Substitutions in a nanobody designed against an ACT domain-containing protein

The target was an ACT domain-containing protein from a Chloroflexota bacterium.

Target sequence: MIPMGEVKTRAYYRVRVDDRTGVLAALGQVFAEAGVSISSLIQKDAWVDEQTAELVVTTHPAPDASLQKARDRIAQLPPVHAVSSFLRVF

Starting nanobody, numbered sequentially along the chain: QVQLVESGGGLVQAGGSLRLSCTASGRTISDYDMAWFRQAPGKEREFLATVVWSDGATYYMDSVKGRFTISRDKGKNTVYLQMDSLKPEDTAVYYCTAESSEGRELFYWGQGTQVTVSS

Predicted starting complex, target first:
């Protein structure tokens, strides 16, 4: 039986940001350091509030432990309000 | 409104080098982070590298670390991607992106520049 943390999955992250600047490089740093390849970075919907935004980040397959580490680090980033969704696709 | 224009793509032999440029126009980029992505035919787009515009800090995915170098020239509103030791697997359309602090768009994207690496 393989520990769940070693199982490779793809992930979707929905990320709410309170500051629109510094997001791109911060996400790039987290995923690069976790060894998780970003497949896409997509803006959700048009915004009437220019101070906040919601993003969807999708990944290539990576160990589940690495995906969870990335989630936890994203939640602590200064421009990030929350990771509102974290979905794994086996 | 920011318009991003990539240039410098072309045909190059495996093992060769190429330097891509992405120039912003319409307004000065002063505190926007910028990044490079690529998309090979029939494949999902992938992130490659990013640079913090203000201080020049850089981050790379493992697939390109050591071969590609992202840099910026604030005076020319330009970000570069120096690509060395090119492989046929690097064949793709390369896109630059910049984040925006204003308007409805969070990210601006260029139209892309084709890089073809022959064996």
């Amino acid at each position: 039986m393989i520990p769940m943390g070693e199982v490779k999955t793809r992930a979707y992250y929905r990320v709410r940001v309170d500051d629109r600047t510094g997001v791109l490089a911060a996400l790039g740093q987290v995923f690069a350091e976790a060894g998780v390849s970003i497949s896409s970075l997509i803006q959700k919907d048009a915004w009437v509030d220019e101070q906040t935004a919601e993003l969807v980040v999708t990944t290539h397959p990576a160990p589940d432990a690495s995906l969870q580490k990335a989630r936890d680090r994203i939640a602590q980033l200064p421009p990030v309000h929350a990771v509102s969704s974290f979905l794994r696709v086996f | 409104q920011v318009q991003l224009v990539e240039s410098g793509g072309g045909l190059v032999q495996a093992g060769g080098s190429l330097r891509l440029s992405c120039t912003a126009s319409g307004r000065t980029i002063s505190d926007y982070d910028m990044a490079w992505f690529r998309q090979a035919p029939g494949k999902e787009r992938e992130f490659l590298a990013t640079v913090v515009w203000s201080d020049g800090a850089t981050y790379y995915m493992d697939s390109v670390k050591g071969r590609f170098t992202i840099s910026r020239d604030k005076g020319k509103n330009t970000v570069y991607l120096q690509m060395d030791s090119l492989k046929p697997e690097d064949t793709a359309v390369y896109y630059c992106t910049a984040e925006s602090s204003e308007g409805r768009e969070l990210f601006y994207w260029g139209q892309g520049t084709q890089v073809t690496v022959s064996s």

All structures and outcomes here came from computational prediction, not measurement, and real binding may differ.

The first candidate carried Y59L/S100L. In the starting design, which served as the baseline, Tyr59 of CDR2 lay against the target's helical Gln29 and hydrogen-bonded to it, while Ser100 of CDR3 grazed the target's Arg20. Predicted affinity fell sharply, and the nanobody could no longer be placed reliably. Leucine has neither tyrosine's hydroxyl nor its flat ring, a plausible cause, although Leu100 may have contributed.

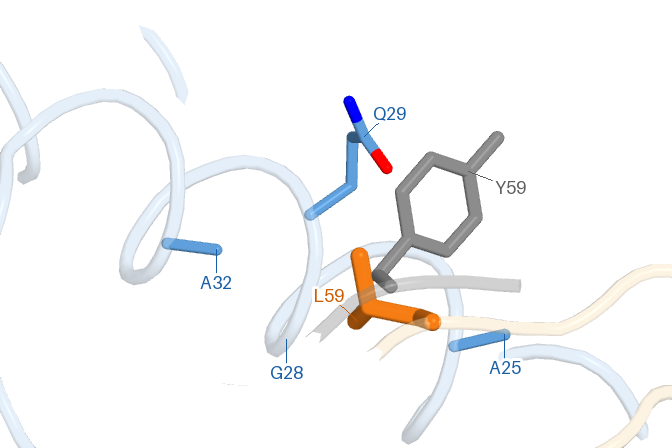
Y59L near target Ala25, Gly28, Gln29 and Ala32, with the old side chain gray, the new one orange and target residues blue. Only one of the repeated predictions is pictured each time, with dashes for its possible hydrogen bonds; the text counts only contacts that most of the models share.

D33G/S100P changed Asp33 of CDR1, which rested on the target's Ala25 and hydrogen-bonded to its backbone, together with Ser100 beside target Arg20. Predicted affinity increased, and this became the baseline. Gly33 only brushed target Leu24 and Ala25, and Pro100 stayed peripheral. Some contacts elsewhere lapsed, but the binder's Tyr32, Met61 and Thr97 gained contact with target Thr21, Gly35 and Leu24, respectively. Removing a charge next to a nonpolar stretch of helix may have let the surfaces settle together.

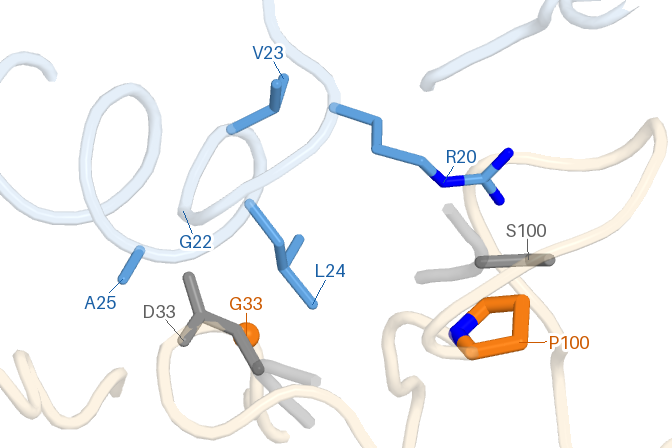
D33G/S100P beside target Arg20 and Gly22 through Ala25.

In Y32M/F107N, the residues replaced were Tyr32 of CDR1, lying on the target's Thr21 and Gly22, and Phe107 of CDR3, nestled among target Val23, Leu24, Leu41 and Leu55. The candidate ranked far lower and had no dependable docking arrangement. A small polar amide is a poor match for a hydrophobic patch between helix and strands, making Asn107 the likelier cause.

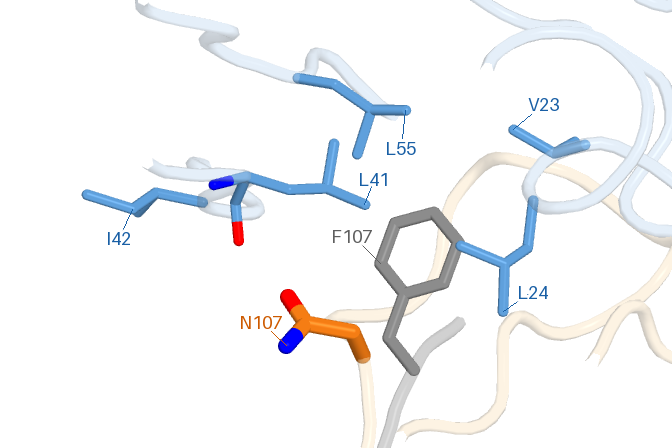
F107N, overlaid on the baseline pose, among target Val23, Leu24, Leu41, Ile42 and Leu55.

Y59T/E102F altered Tyr59, which now touched the target's Glu33 as well as bonding to Gln29, and Glu102 of CDR3, whose backbone hydrogen-bonded to target Arg20. The pair was predicted to be very harmful, leaving the binding position uncertain. Threonine has a hydroxyl but is probably too short to reach where tyrosine did. The effect of Phe102 could not be separated.

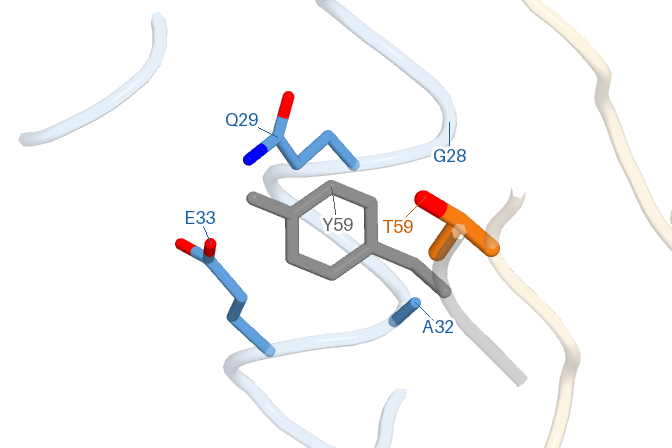
Y59T facing target Gly28, Gln29, Ala32 and Glu33.

Y32K/T97I replaced Tyr32, over the target's Thr21 and Gly22, and Thr97 of CDR3, against target Leu24. Predicted affinity was about unchanged, so the baseline stood. Lys32 lay along target Arg20 and Thr21, and Ile97 kept the Leu24 contact, amid some gains and losses elsewhere. Position 32 evidently did not require an aromatic ring, which strengthened the suspicion of Asn107 in Y32M/F107N.

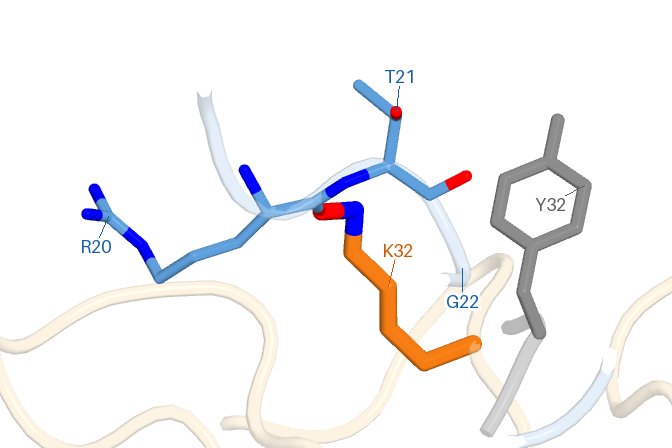
Y32K next to target Arg20, Thr21 and Gly22.

V51L/Y59E changed two CDR2 residues: Val51, at the fringe of the target's Ala25, and Tyr59, on target Gln29 and Glu33. Predicted affinity decreased greatly, and no trustworthy complex emerged. Glutamate would remove the ring and put a negative charge near target Glu33. Three different replacements of Tyr59 had now accompanied this result, pointing to the tyrosine even though each came with another substitution.

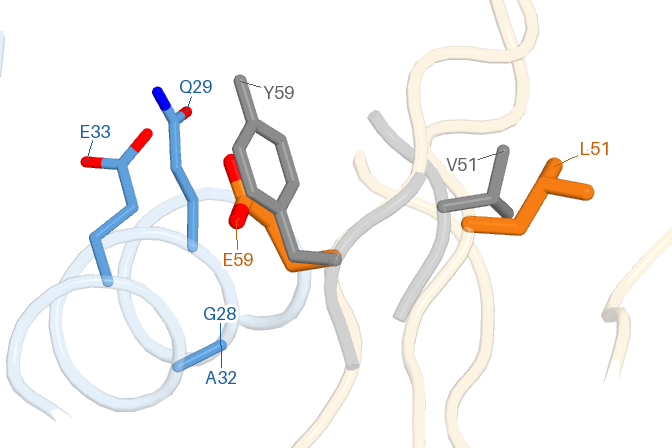
V51L/Y59E, overlaid on the baseline pose, with target Gly28, Gln29, Ala32 and Glu33.

S101P/G103S lay within CDR3, where Ser101 skimmed the target's Arg20 and the backbone of Gly103 hydrogen-bonded to it. This candidate ranked much lower, with its placement on the target unresolved. Proline restricts the backbone and serine has less conformational freedom than glycine, so together they may have disturbed the loop's shape around that arginine.

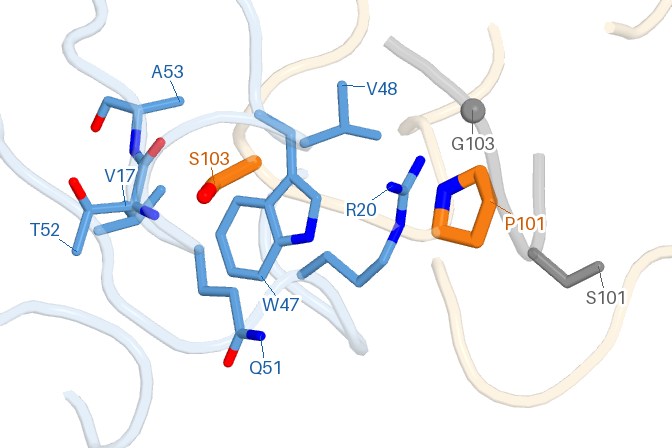
S101P/G103S, overlaid on the baseline pose, near target Val17, Arg20, Trp47, Val48 and Gln51 through Ala53.

T97V/P100S changed Thr97, against the target's Leu24, and returned Pro100, marginally touching target Arg20, to serine. Predicted affinity rose, and the candidate became the baseline. Val97 kept the Leu24 contact and the backbone of Ser100 hydrogen-bonded to Arg20, although binder Phe107 lost contact with target Val23. Valine has threonine's shape with a methyl in place of the hydroxyl, which should suit a leucine neighbor, and serine may have relaxed the loop. With position 100 restored, Gly33 looked the likelier source of the earlier gain.

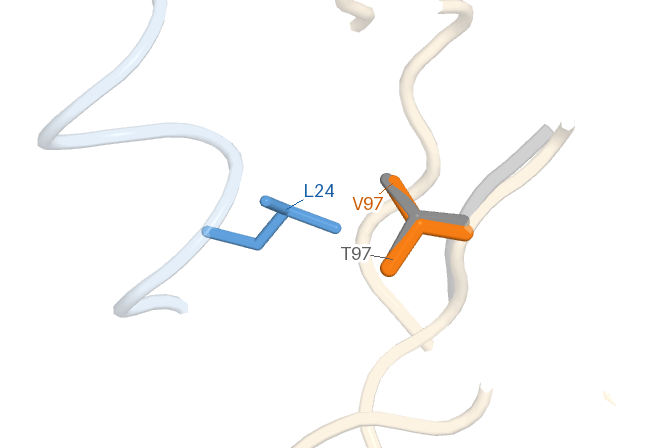
T97V against target Leu24.

E102D/E105T shortened two CDR3 glutamates, both hydrogen-bonded through their backbones to the target's Arg20. The substitutions were expected to hurt. Asp102 made no lasting contact, Thr105 only brushed target Gln43, and binder Ser100 also lost its bond to Arg20. The binder's Arg104 and Leu106 came away from target Trp47. Changing side chains had apparently shifted a loop that held the target largely through its backbone.

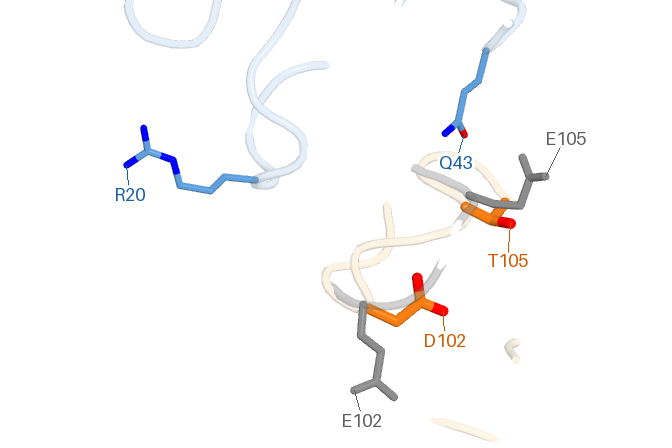
E102D/E105T near target Arg20 and Gln43.

V97T/S100D replaced Val97, on the target's Leu24, and Ser100, backbone-bonded to target Arg20. Predicted affinity dropped steeply. Both contacts nevertheless survived, and although the binder's framework Glu46 left target His60, Leu106 and Phe107 gained hydrophobic contacts. The contacts did not explain so large a fall. Restoring a hydroxyl beside Leu24 or adding a charge to an already acidic loop could have contributed.

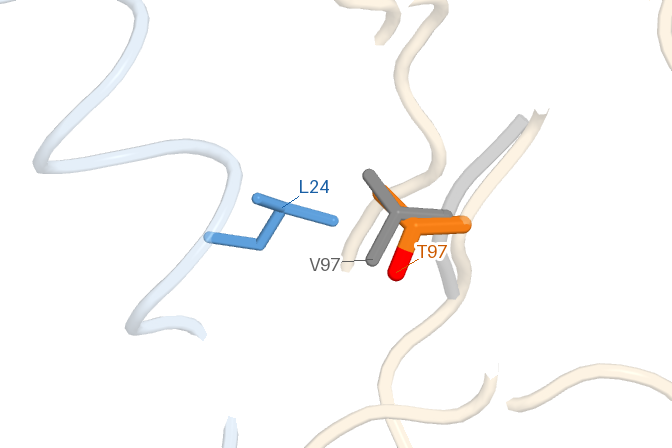
V97T beside target Leu24.

G103F/F107L added a ring at Gly103, backbone-bonded to the target's Arg20, and removed one at Phe107, seated on target Leu24, Leu41 and Leu55. The candidate ranked lower. Phe103 reached target Arg20, Gln51 and Thr52, and its backbone bonded to Gln43 instead. Leu107 retained only Leu41, though the neighboring Leu106 picked up target Leu55. The new contacts probably did not compensate for a less well filled hydrophobic patch.

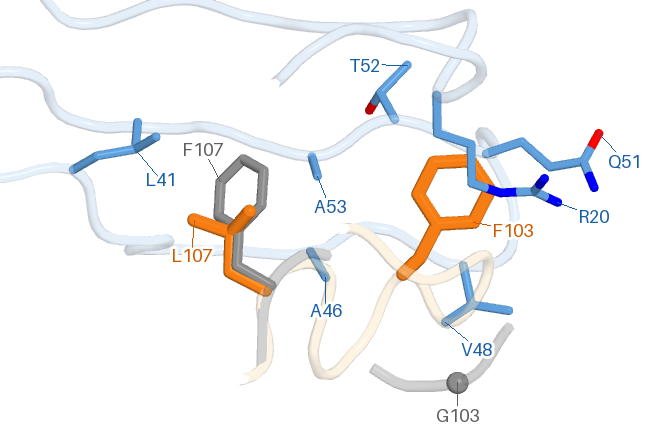
G103F/F107L, with the baseline overlaid on the new pose, among target Arg20, Leu41, Ala46, Val48 and Gln51 through Ala53.

G33S/M34P involved two CDR1 residues that each made only glancing contact with the target's Leu24. The pair was predicted to be harmless but offered no gain, and was not kept. Ser33 lightly touched target Gly22, Leu24 and Ala25, while Pro34 remained marginal. Position 33 thus seemed to accept a small neutral side chain as well as glycine.

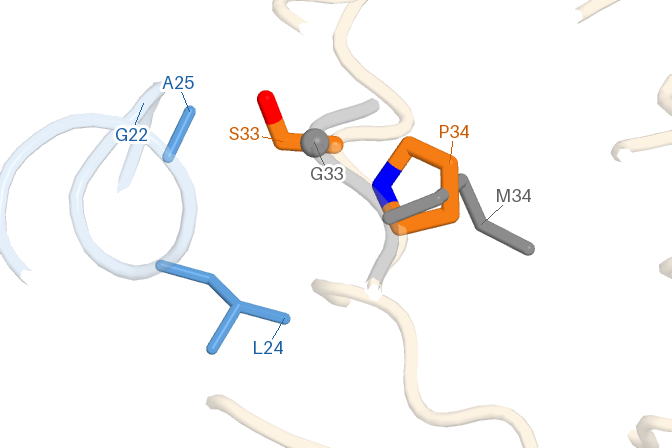
G33S/M34P alongside target Gly22, Leu24 and Ala25.

E105L/F107M exchanged Glu105, backbone-bonded to the target's Arg20, and Phe107, in the target's leucine patch. Predicted affinity decreased markedly. Leu105 spread over target Asp19, Arg20 and Val23, with backbone bonds to Asp19 and Gln43. Met107 touched target Leu41, Gln43 and Leu55 but missed Leu24, and the binder's Ser100, Glu102 and Gly103 all lost their bonds to Arg20. The loop appeared to have rearranged, and its added hydrophobic contacts did not make up the difference.

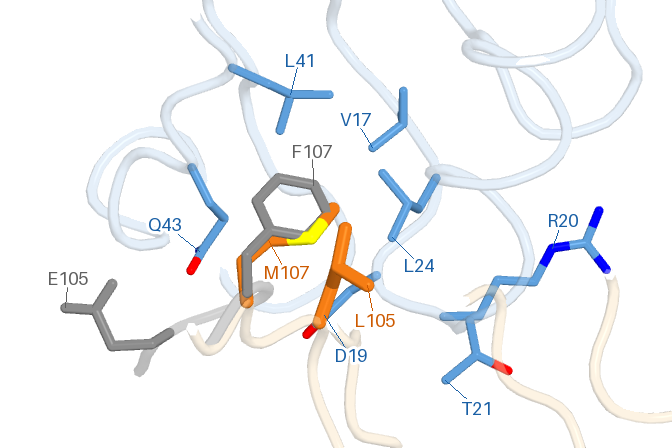
E105L/F107M, with the baseline overlaid on the new pose, near target Val17, Asp19 through Thr21, Leu24, Leu41 and Gln43.

G103Y/R104V changed Gly103, bonded to the target's Arg20, and Arg104, which lay on target Ala46 and Val48 and made backbone hydrogen bonds with Gln43 and Trp47. The candidate ranked about level with the baseline, which was retained. The backbones of both new residues bonded to Arg20, and Val104 kept Gln43 and Val48. Those bonds may have offset the ones to Arg20 lost by binder Ser100, Glu102 and Glu105. Glycine was therefore not indispensable at 103, at least alongside Val104.

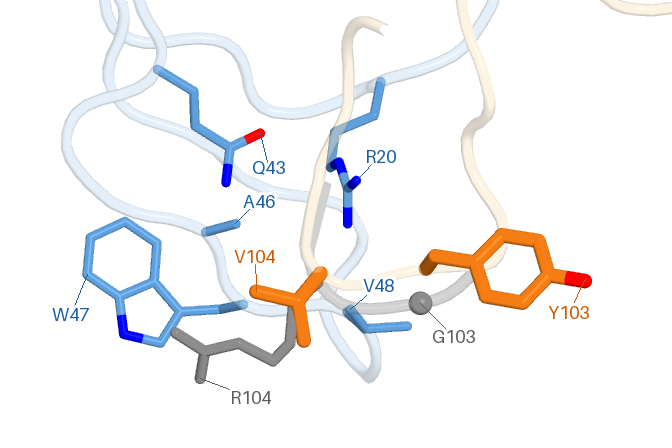
G103Y/R104V near target Arg20, Gln43 and Ala46 through Val48.

T50S/G103A removed a methyl from Thr50 of CDR2, which sat against the target's helical Gly28, and added one to Gly103, at target Arg20. These small changes were expected to hurt badly. Ser50 hardly reached Gly28, Ala103 merely grazed target Asp19, and binder Ser100 and Glu105 lost their Arg20 bonds too. Looser packing on the helix and a displaced CDR3 were both plausible causes. Simple crowding at 103 seemed unlikely, since tyrosine had been accommodated there.

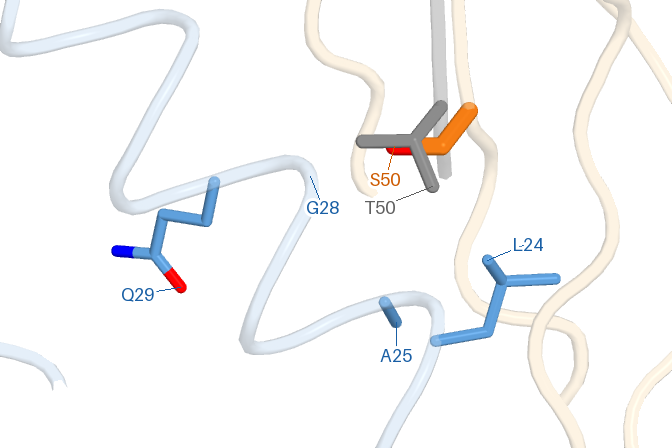
T50S facing target Leu24, Ala25, Gly28 and Gln29.

V52S/E99T replaced Val52 of CDR2, loosely adjoining the target's Ala25 and Gln29, and Glu99 of CDR3, which lay against target Gly22, Val23 and Leu24 and hydrogen-bonded to their backbone. Predicted affinity fell. Ser52 remained peripheral, while Thr99 touched Leu24 without any of those bonds. The first turn of a helix exposes backbone NH groups that suit a carboxylate, and threonine was probably too short, as well as uncharged, to cap it.

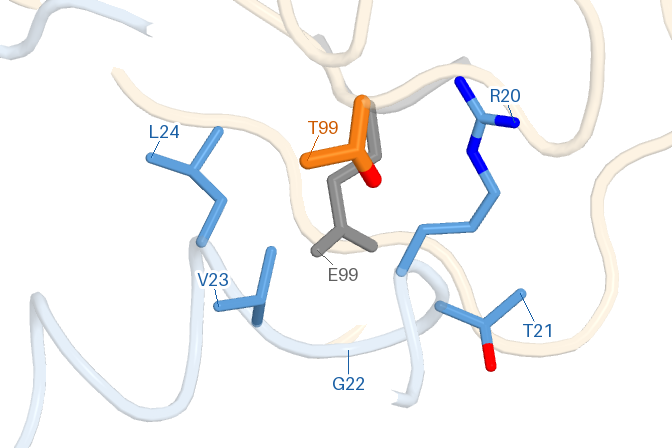
E99T beside target Arg20 through Leu24.

V97T/S101P altered Val97, on the target's Leu24, and Ser101, at the edge of target Arg20. This pair was predicted to be harmful. The new residues made much the same contacts as the old, while binder Glu46 again left target His60 and Leu106 gained target Leu55. Both candidates restoring Thr97 had ranked lower, consistent with a preference for a nonpolar residue there, though neither isolated it. Pro101 was at least compatible with a defined complex here, unlike in S101P/G103S.

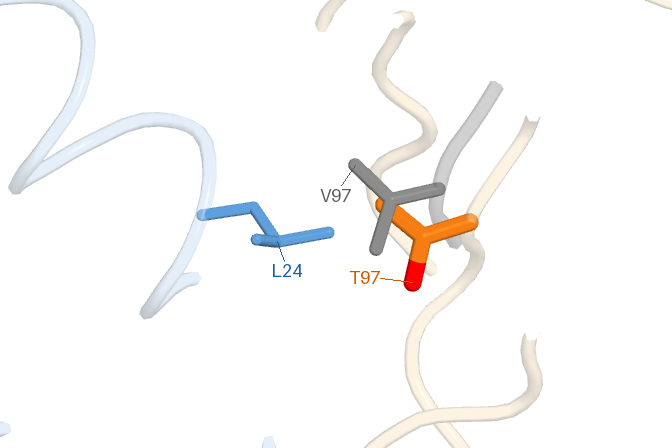
V97T in contact with target Leu24.

S100W/F107I changed Ser100, backbone-bonded to the target's Arg20, and Phe107, on target Leu24, Leu41 and Leu55. Predicted affinity decreased. Trp100 only skimmed Arg20, binder Glu102 lost its bond to that residue, and Ile107 made just faint contact with the leucines. Framework Glu44 also lost its hydrogen bond to target Ser39. As with leucine and methionine at 107, being hydrophobic was apparently not enough to replace the broad phenyl ring.

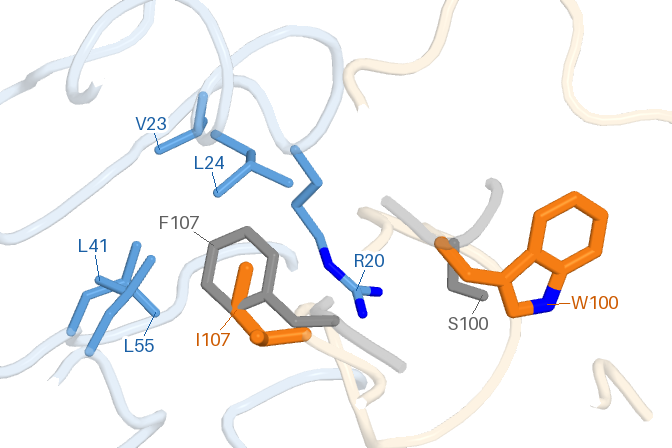
S100W/F107I among target Arg20, Val23, Leu24, Leu41 and Leu55.

V51I/V52T modified two CDR2 valines, both just within reach of the target's Ala25, with Val52 also near target Gln29. Predicted affinity held steady, and the baseline was unchanged. Ile51 and Thr52 still only brushed Ala25, so conservative changes at this rim seemed to matter little.

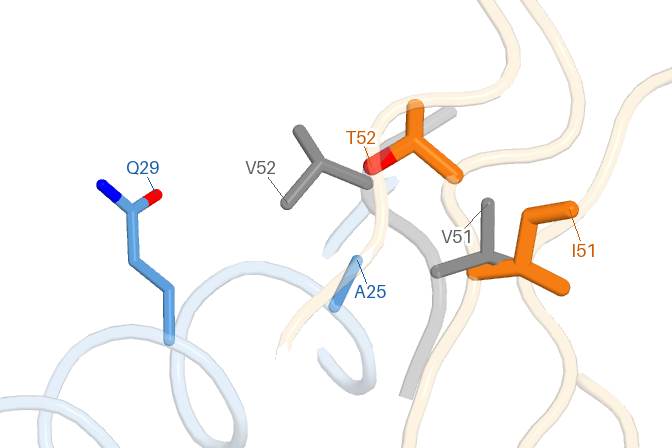
V51I/V52T near target Ala25 and Gln29.

The best design overall was the baseline established by T97V/P100S. It differed from the start only by D33G/T97V and ranked far higher, with a confidently predicted interface.

Best design: QVQLVESGGGLVQAGGSLRLSCTASGRTISDYGMAWFRQAPGKEREFLATVVWSDGATYYMDSVKGRFTISRDKGKNTVYLQMDSLKPEDTAVYYCVAESSEGRELFYWGQGTQVTVSS

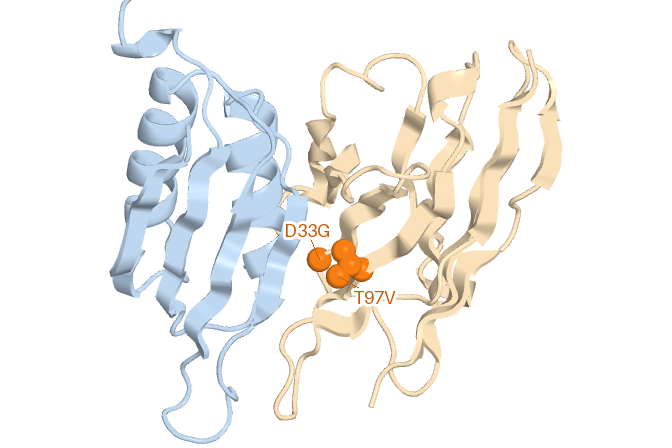
The whole complex, with the target pale blue, the binder pale orange and side chains that differ from the start shown as orange spheres.

Taken together, and allowing that substitutions always came in pairs, the predictions favored a binder that covered the target's Leu24 and the adjoining helix. Phenylalanine at binder position 107 best filled the patch formed by target Leu24, Leu41 and Leu55, with a nonpolar branched residue such as valine at 97 and a small neutral one at 33. They also favored Glu99 to cap the helix, Thr50 against target Gly28, and Tyr59 to supply a ring and a hydrogen bond at target Gln29.

Binder residues 100 to 106 needed a shape that presented backbone groups to target Arg20 and Gln43, which serine at 100 and glutamates at 102 and 105 supported. The framework also carried part of the interface, though it was never varied: Glu44 formed a salt bridge with target Arg10, Phe47 lay on target Gly28 and Ile38, and Met61 covered target Ala32 and Gly35 through Ser37.

Positions 32, 51 and 52 tolerated some change. The predictions argued against replacing Tyr59 or Phe107, shortening Glu99, placing polar groups at 97, and making CDR3 substitutions that gave up backbone bonds to target Arg20 without forming new ones to it.